Nanobody design review: ribosomal silencing factor RsfS

The target is the bacterial ribosomal silencing factor RsfS.

Target sequence: MATRETVIRCALLAREKKGQDVRALDVRELAGFTDYFVLCSGSSDRQVAALAEHIEVTLKKELGVRPIGIEGLRDGRWALIDYGDFVVHVFLSSVREFYNFDRLWGAASEVPLPAE

Starting nanobody, numbered sequentially along the chain: EVQLVESGGGLVQAGGSLRLFCAASGFTSDSYYTSWLRQAPGKRREWVALIISDRFKFYADSVKDRFTISRDNAKNTVSLQMNSLKPEDTAIYFCARWEVDSSSPSGDPYEYWGQGTQVTVSS

The predicted pose of the binder on its target:
């Protein structure tokens, strides 16, 4: 499966688990270390952990896609799942706002997601 | 007994460079995200740079491409290389850490703070 299709699937998994502010960004010309971001937020540390686990387990089970690293999973404030060609950011909403993270990537093209 | 100590601040002319260091002691693990923040007189504290790992480093727009955060886990230090300094960069610079292995994280992202180091950029 192509990376862009996997990124879209990842964003849909975040929506399925009731993630907030779900976005997929093409950061190839901005980040230098990956091609895509998937962003989503939870309203609690437990929801952040649940979102991150749902994504990781389902991508592995359905597509055989495994991360090369995971940061901050137990913390529940900012979980980062590194897949190499894309990176998943699962934020507690207040942390995403604190860093103004979305603005840092304002020049990135958005990857269109299917309508809900 | 847990302590963060900043150093490397000082007076520098615009266009110059400084390197700040954050030395940590009393921590028992490497499971922390570390940030630099700054506060200018009369302004709110603002986030400057964050290091999650050697692969994941993030910067505020105002400092992107001028500042570089790095860490040395063997020396338990995080540094901030500041190039092309501007008078607007004048502030007290703090390092702060949040613990990512905590089973009950606070709502505030940073549990540990240094006392700060003054950076003054003259024109």
């Amino acid at each position: 499966m192509a990376t862009r299709e996997t990124v879209i699937r990842c964003a849909l998994l975040a929506r399925e688990k009731k993630g907030q502010d779900v976005r997929a960004l093409d950061v190839r010309e901005l980040a230098g270390f990956t091609d895509y971001f998937v962003l989503c937020s939870g309203s609690s540390d437990r929801q952040v952990a649940a979102l991150a686990e749902h994504i990781e387990v389902t991508l592995k089970k359905e597509l055989g896609v495994r991360p090369i690293g995971i940061e901050g999973l137990r913390d529940g404030r900012w979980a980062l799942i590194d897949y190499g060609d894309f990176v998943v950011h699962v934020f507690l909403s207040s942390v995403r706002e604190f860093y103004n993270f979305d603005r840092l990537w304002g020049a990135a093209s958005e990857v269109p997601l299917p309508a809900e | 007994e847990v302590q963060l100590v900043e150093s490397g601040g000082g007076l520098v002319q615009a266009g110059g460079s400084l390197r700040l260091f954050c030395a940590a002691s009393g921590f028992t693990s490497d499971s922390y995200y570390t940030s630099w923040l700054r506060q200018a007189p009369g302004k709110r504290r603002e986030w400057v740079a964050l290091i999650i790992s050697d692969r994941f480093k993030f910067y505020a727009d105002s400092v992107k491409d001028r500042f570089t955060i790095s860490r040395d886990n063997a020396k338990n230090t995080v540094s901030l290389q500041m190039n092309s300094l501007k008078p607007e960069d004048t502030a007290i610079y703090f390092c702060a850490r949040w613990e990512v292995d905590s089973s009950s994280p606070s709502g505030d992202p940073y549990e540990y703070w240094g006392q700060g180091t003054q950076v003054t950029v003259s024109s």

All structures and binding outcomes here are computed predictions, with no measurements behind them.

The first round pairs W98R and V100T in the binder's CDR3. W98 lies against target R77, W78, V95 and Y99, while V100 contacts target G72 and D75 and shares a backbone hydrogen bond with D75. The pair is worth a look, because it improves predicted binding, and it becomes the reference. R98 gives up most of the tryptophan's contacts but forms a salt bridge with target D75, despite lying against the positively charged R77. T100 keeps the valine's contacts. The salt bridge is a plausible reason for the gain, though neither substitution is tested alone.

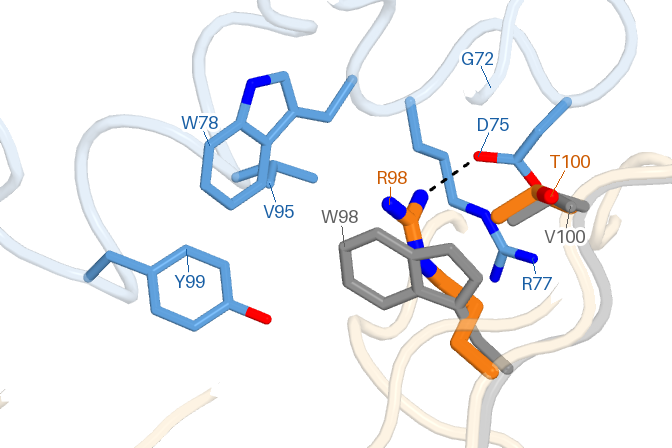
W98R and V100T beside target G72, D75, R77, W78, V95 and Y99, with old side chains gray, new ones orange and target residues blue. In every panel, a dashed line is a polar contact in that particular model; the description keeps to bonds found in a majority of the models.

Let's talk about F56V, in CDR2, where the phenylalanine rests on target F33, L80, D82 and V87. It hurts predicted binding badly. Valine still reaches F33 and L80 but loses D82 and V87, and new contacts by neighbouring binder residues do not compensate. This largely hydrophobic patch probably needs a larger side chain to cover it.

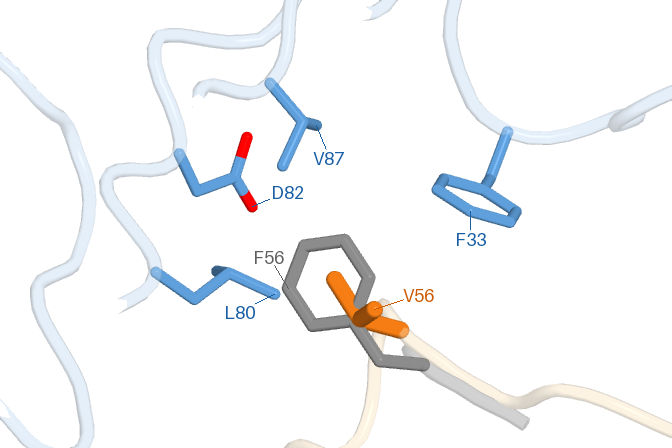
F56V with target F33, L80, D82 and V87.

Round three combines R98D and S104Q in CDR3. Both old residues contact target R77, and R98 also pairs with target D75. When the two substitutions enter the reference, predicted binding declines sharply. D98 forms a salt bridge with R77 but puts a negative charge beside D75, Q104 only grazes R77, and binder E99 and D108 lose their backbone hydrogen bonds to R77. Complementing D75 may matter more at position 98 than complementing R77, although S104Q could share the blame.

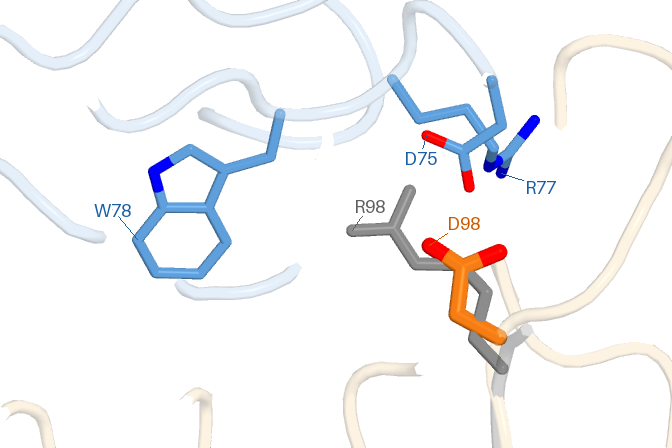
R98D with target D75, R77 and W78.

R55Y replaces a CDR2 arginine that forms a salt bridge with target D82 and hydrogen bonds to the backbone of target F33 and G84. The predicted interface is far worse than that of the reference. The variant cannot be placed reliably, so its contacts are unknown. Tyrosine has neither the charge nor the multiple hydrogen bond donors of arginine, which likely explains the loss.

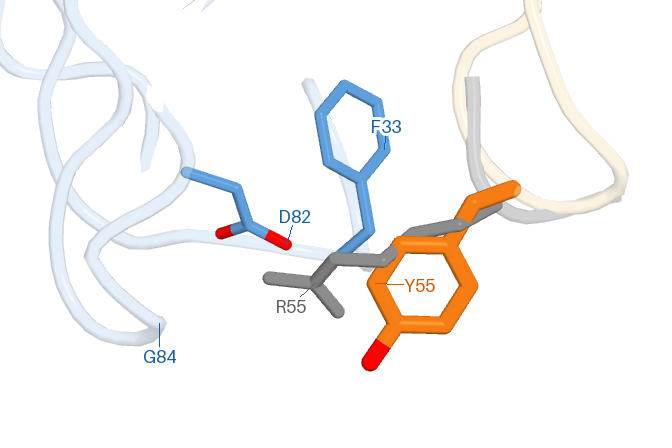
R55Y with target F33, D82 and G84.

T100Y changes the binder threonine that touches target G72 and D75 and bonds to the D75 backbone. The substitution is worth a look, because it impairs predicted binding. Tyrosine adds contact with target E71, and binder D101 takes over hydrogen bonding to D75, bringing two negative charges close together. Binder Y33 also loses its hold on target W78. The bulky ring seems to disturb its neighbours more than its extra contact can repay.

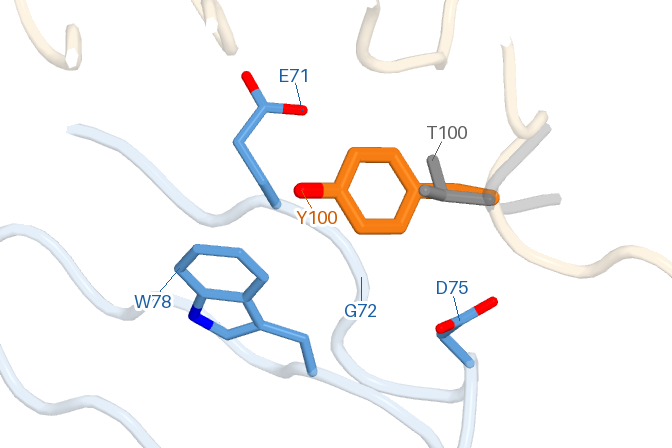
T100Y with target E71, G72, D75 and W78.

Let's turn to G107I, at a CDR3 glycine that only skims target R77, S94 and V95. It leaves predicted binding about the same and is not carried forward. Isoleucine makes just marginal contact with R77 and S94, suggesting that the added bulk finds little to rest against.

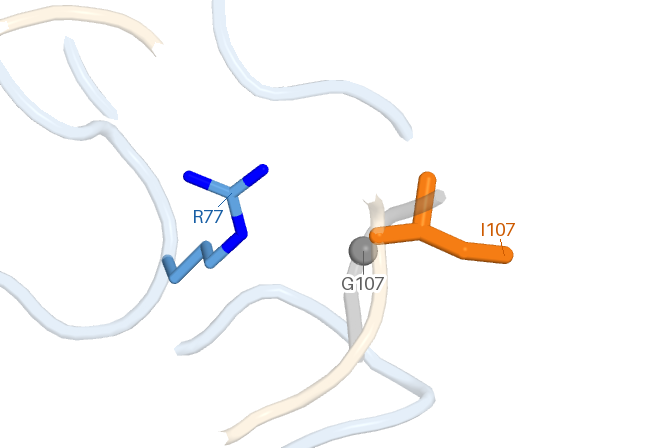
G107I with target R77.

F58V alters a CDR2 ring that sits among target F33, W78, F101 and W105. When it is introduced into the reference, modelled binding falls steeply. Valine loses all four aromatic partners and merely brushes target L104, while binder F56 loses contact with target D82. The short side chain probably leaves this aromatic cluster unfilled.

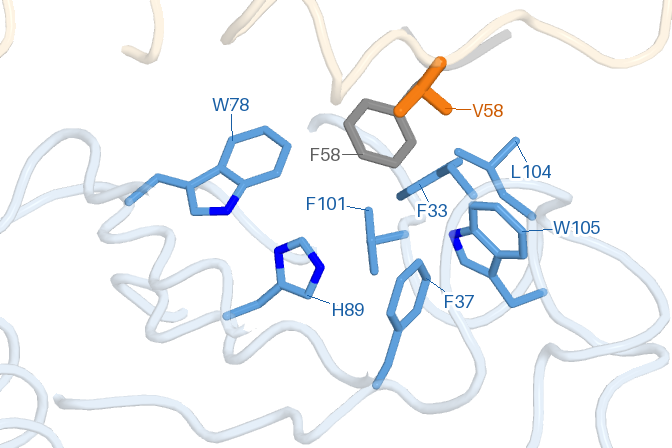
F58V with target F33, F37, W78, H89, F101, L104 and W105.

Round eight tries F56T, replacing the binder ring that covers target F33, L80, D82 and V87. The computed interface is much worse than that of the reference. No dependable pose emerges to show new contacts. Threonine is about the size of valine and more polar, so both results at this position point to a need for a large hydrophobic side chain.

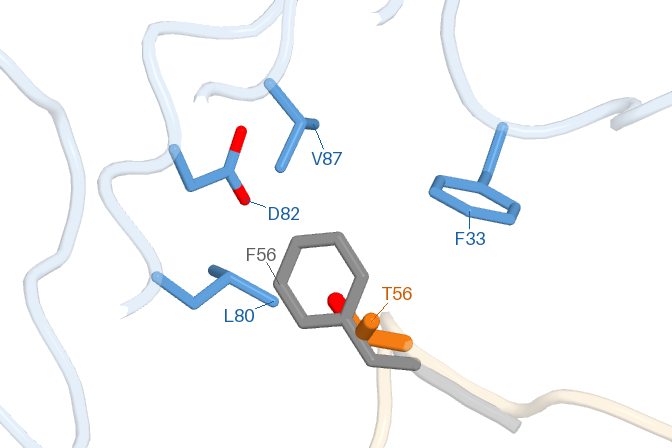
F56T with target F33, L80, D82 and V87.

R55H exchanges the binder arginine that ties together target D82 and the backbone of F33 and G84. It deserves a look, because it weakens predicted binding. Histidine scarcely reaches F33 and D82, and the salt bridge and hydrogen bonds are gone. Being shorter and mostly neutral, it presumably cannot do the arginine's job.

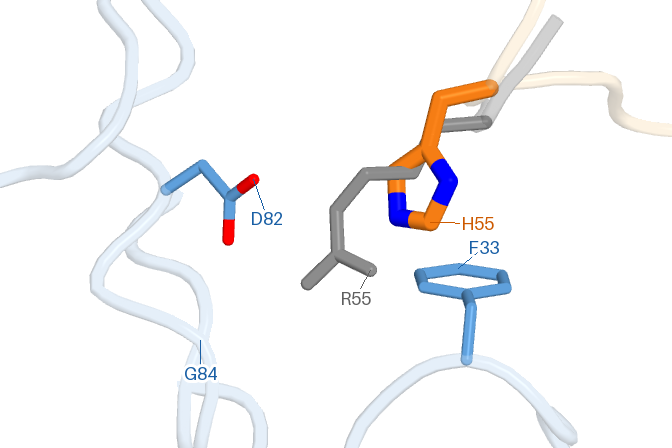
R55H with target F33, D82 and G84.

Consider S103I, at a CDR3 serine in only faint contact with target D45 and D75. It makes no appreciable difference to predicted binding, and the reference stands. Isoleucine does settle against D45, but a hydrocarbon side chain likely gains little from touching a charged residue.

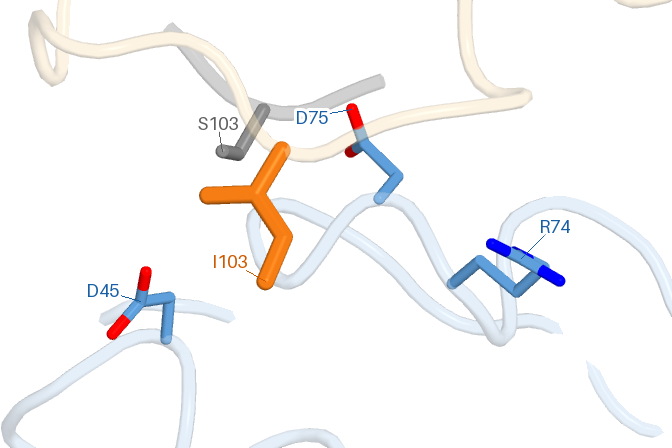
S103I with target D45, R74 and D75.

E111D shortens the CDR3 side chain that forms a salt bridge with target R77. When it is introduced into the reference, predicted binding improves, and the substitution is carried forward. Aspartate keeps the salt bridge, while binder T100 loses its backbone hydrogen bond with target D75 and binder Y110 loses its packing against target Y99. The shorter acid may hold R77 in a better geometry, but the contacts do not explain the gain.

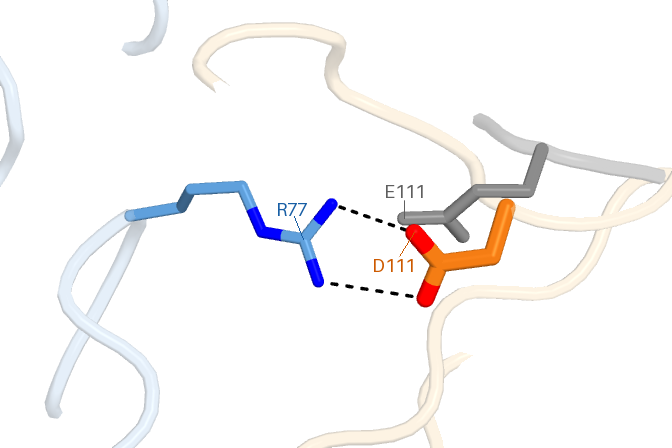
E111D with target R77.

P105S replaces a CDR3 proline that rests on target D75 in the new reference. The modelled interface is about equal to that of the reference, so proline stays. Serine makes only glancing contact with target D45. Binder S103 gains a backbone hydrogen bond with target R74 as binder T100 loses contact with target G72, and these shifts may cancel.

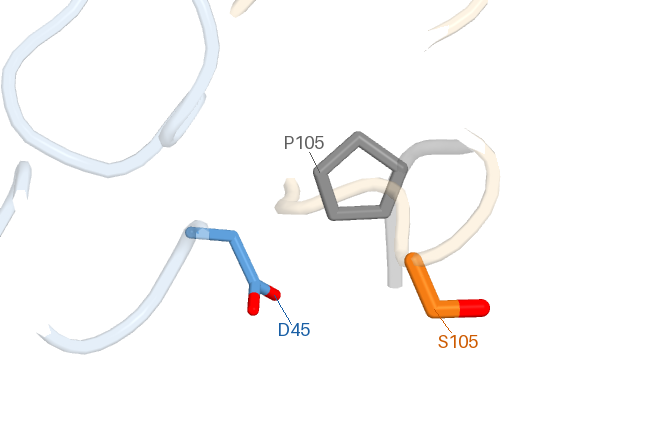
P105S with target D45, the old binder laid onto the new pose.

S106L changes a CDR3 serine that hardly touches target R77. It is worth a look, because it impairs computed binding. Leucine reaches target D45 and L92, and binder S104 gains a hydrogen bond to R77, so the contacts alone do not account for the decline. Shielding the D45 charge from water or straining the loop are possible costs.

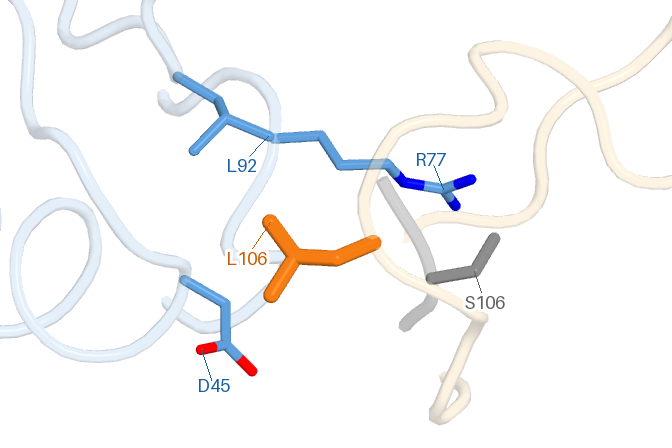
S106L with target D45, R77 and L92.

Let's talk about Y33W, in CDR1, where the tyrosine lies against target E71 and W78 and hydrogen bonds to the backbone of both. It helps predicted binding and joins the reference. Tryptophan gives up those hydrogen bonds but covers target G72 as well as E71 and W78. Binder R98 now touches W78 and hydrogen bonds to the backbone of G72 and W78. The larger ring probably helps both by covering more surface and by positioning the arginine.

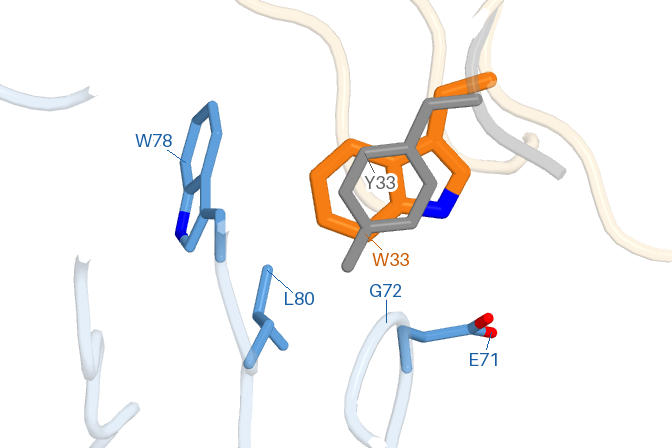
Y33W with target E71, G72, W78 and L80.

Round fifteen combines W33A and T100V. Binder W33 covers target E71, G72 and W78, while T100 touches G72 and, in this reference, again bonds to the backbone of target D75. When both substitutions are introduced, predicted binding declines. A33 makes no stable contact, V100 only brushes the target, and binder R98 loses its interactions with G72 and W78. Valine made the same contacts as threonine in the first round, so the missing ring is the likelier cause, though this round does not isolate it.

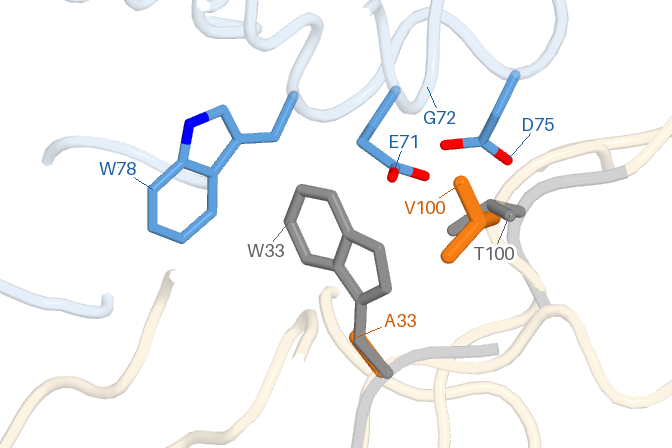
W33A and T100V with target E71, G72, D75 and W78.

I52H and R55N come together in CDR2. I52 lies against target E71 and W78, and R55 engages target D82 and the backbone of F33 and G84. The predicted interface for the pair is far worse than that of the reference. The pose is too uncertain to give contacts. Losing the arginine's charge and reach would fit the other results at position 55, but a polar histidine at 52 may add its own cost.

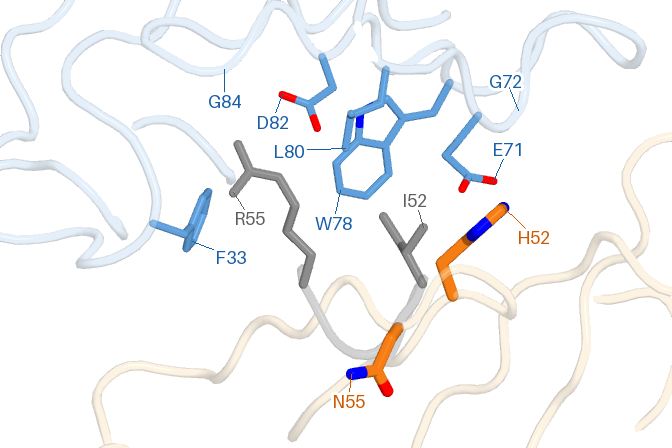
I52H and R55N, laid onto the earlier design's pose, with target F33, E71, G72, W78, L80, D82 and G84.

T100K replaces the binder threonine that contacts target G72 and the D75 backbone. It merits a look, because it weakens predicted binding. Lysine forms a salt bridge with target E71 but drops the threonine's interactions, and binder W33 and R98 both lose their links to G72. As with tyrosine here, a larger side chain appears to reach E71 at the expense of the surrounding contacts.

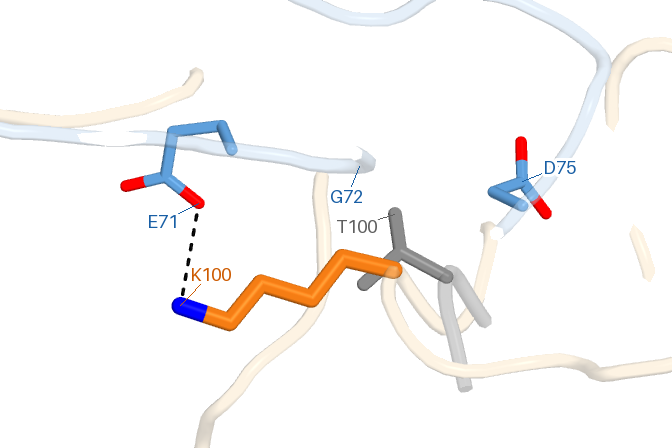
T100K with target E71, G72 and D75.

The best design is the reference from round fourteen, carrying Y33W, W98R, V100T and E111D. It is predicted to bind far better than the starting nanobody, and its interface is modelled with confidence.

Final sequence: EVQLVESGGGLVQAGGSLRLFCAASGFTSDSYWTSWLRQAPGKRREWVALIISDRFKFYADSVKDRFTISRDNAKNTVSLQMNSLKPEDTAIYFCARRETDSSSPSGDPYDYWGQGTQVTVSS

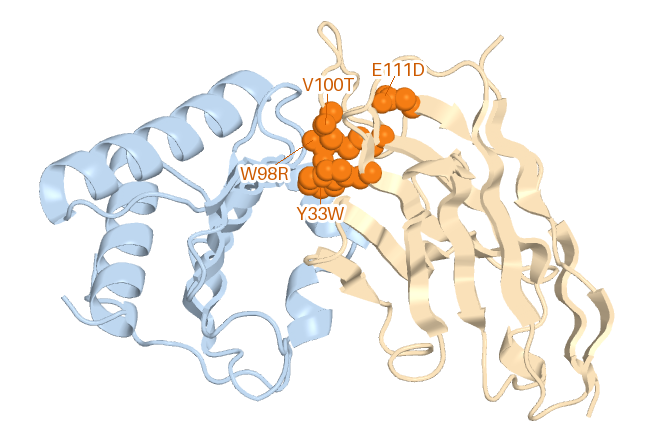
The whole final complex, with the target pale blue, the binder pale orange and side chains that differ from the start as orange spheres.

Against RsfS, the predictions favor a binder anchored by CDR2. Phenylalanine at 56 covers target F33, L80 and V87, and phenylalanine at 58 fills the aromatic cluster of target F33, W78, F101 and W105. Arginine at 55 supplies the charge for target D82 and the hydrogen bond donors for the nearby backbone. Binder W47, L50, I52 and Y110 add packing around target W78, F98 and Y99, though none is varied alone.

Along the target stretch from E71 to W78, the predictions favor a large aromatic at binder position 33, with tryptophan ahead of tyrosine, and a short acid at 111 facing target R77. They also favor arginine at 98, paired with target D75, together with a compact residue such as threonine at 100.

The changes they disfavor are small side chains at 56 or 58, neutral replacements at 55, long or bulky residues at 100, and leucine at 106. Aspartate at 98 and alanine at 33 also look unfavorable, though each appears only alongside another substitution. The substitutions tried at 103, 105 and 107 make little predicted difference, and a new contact is not enough to improve predicted binding, particularly when it displaces those of its neighbours.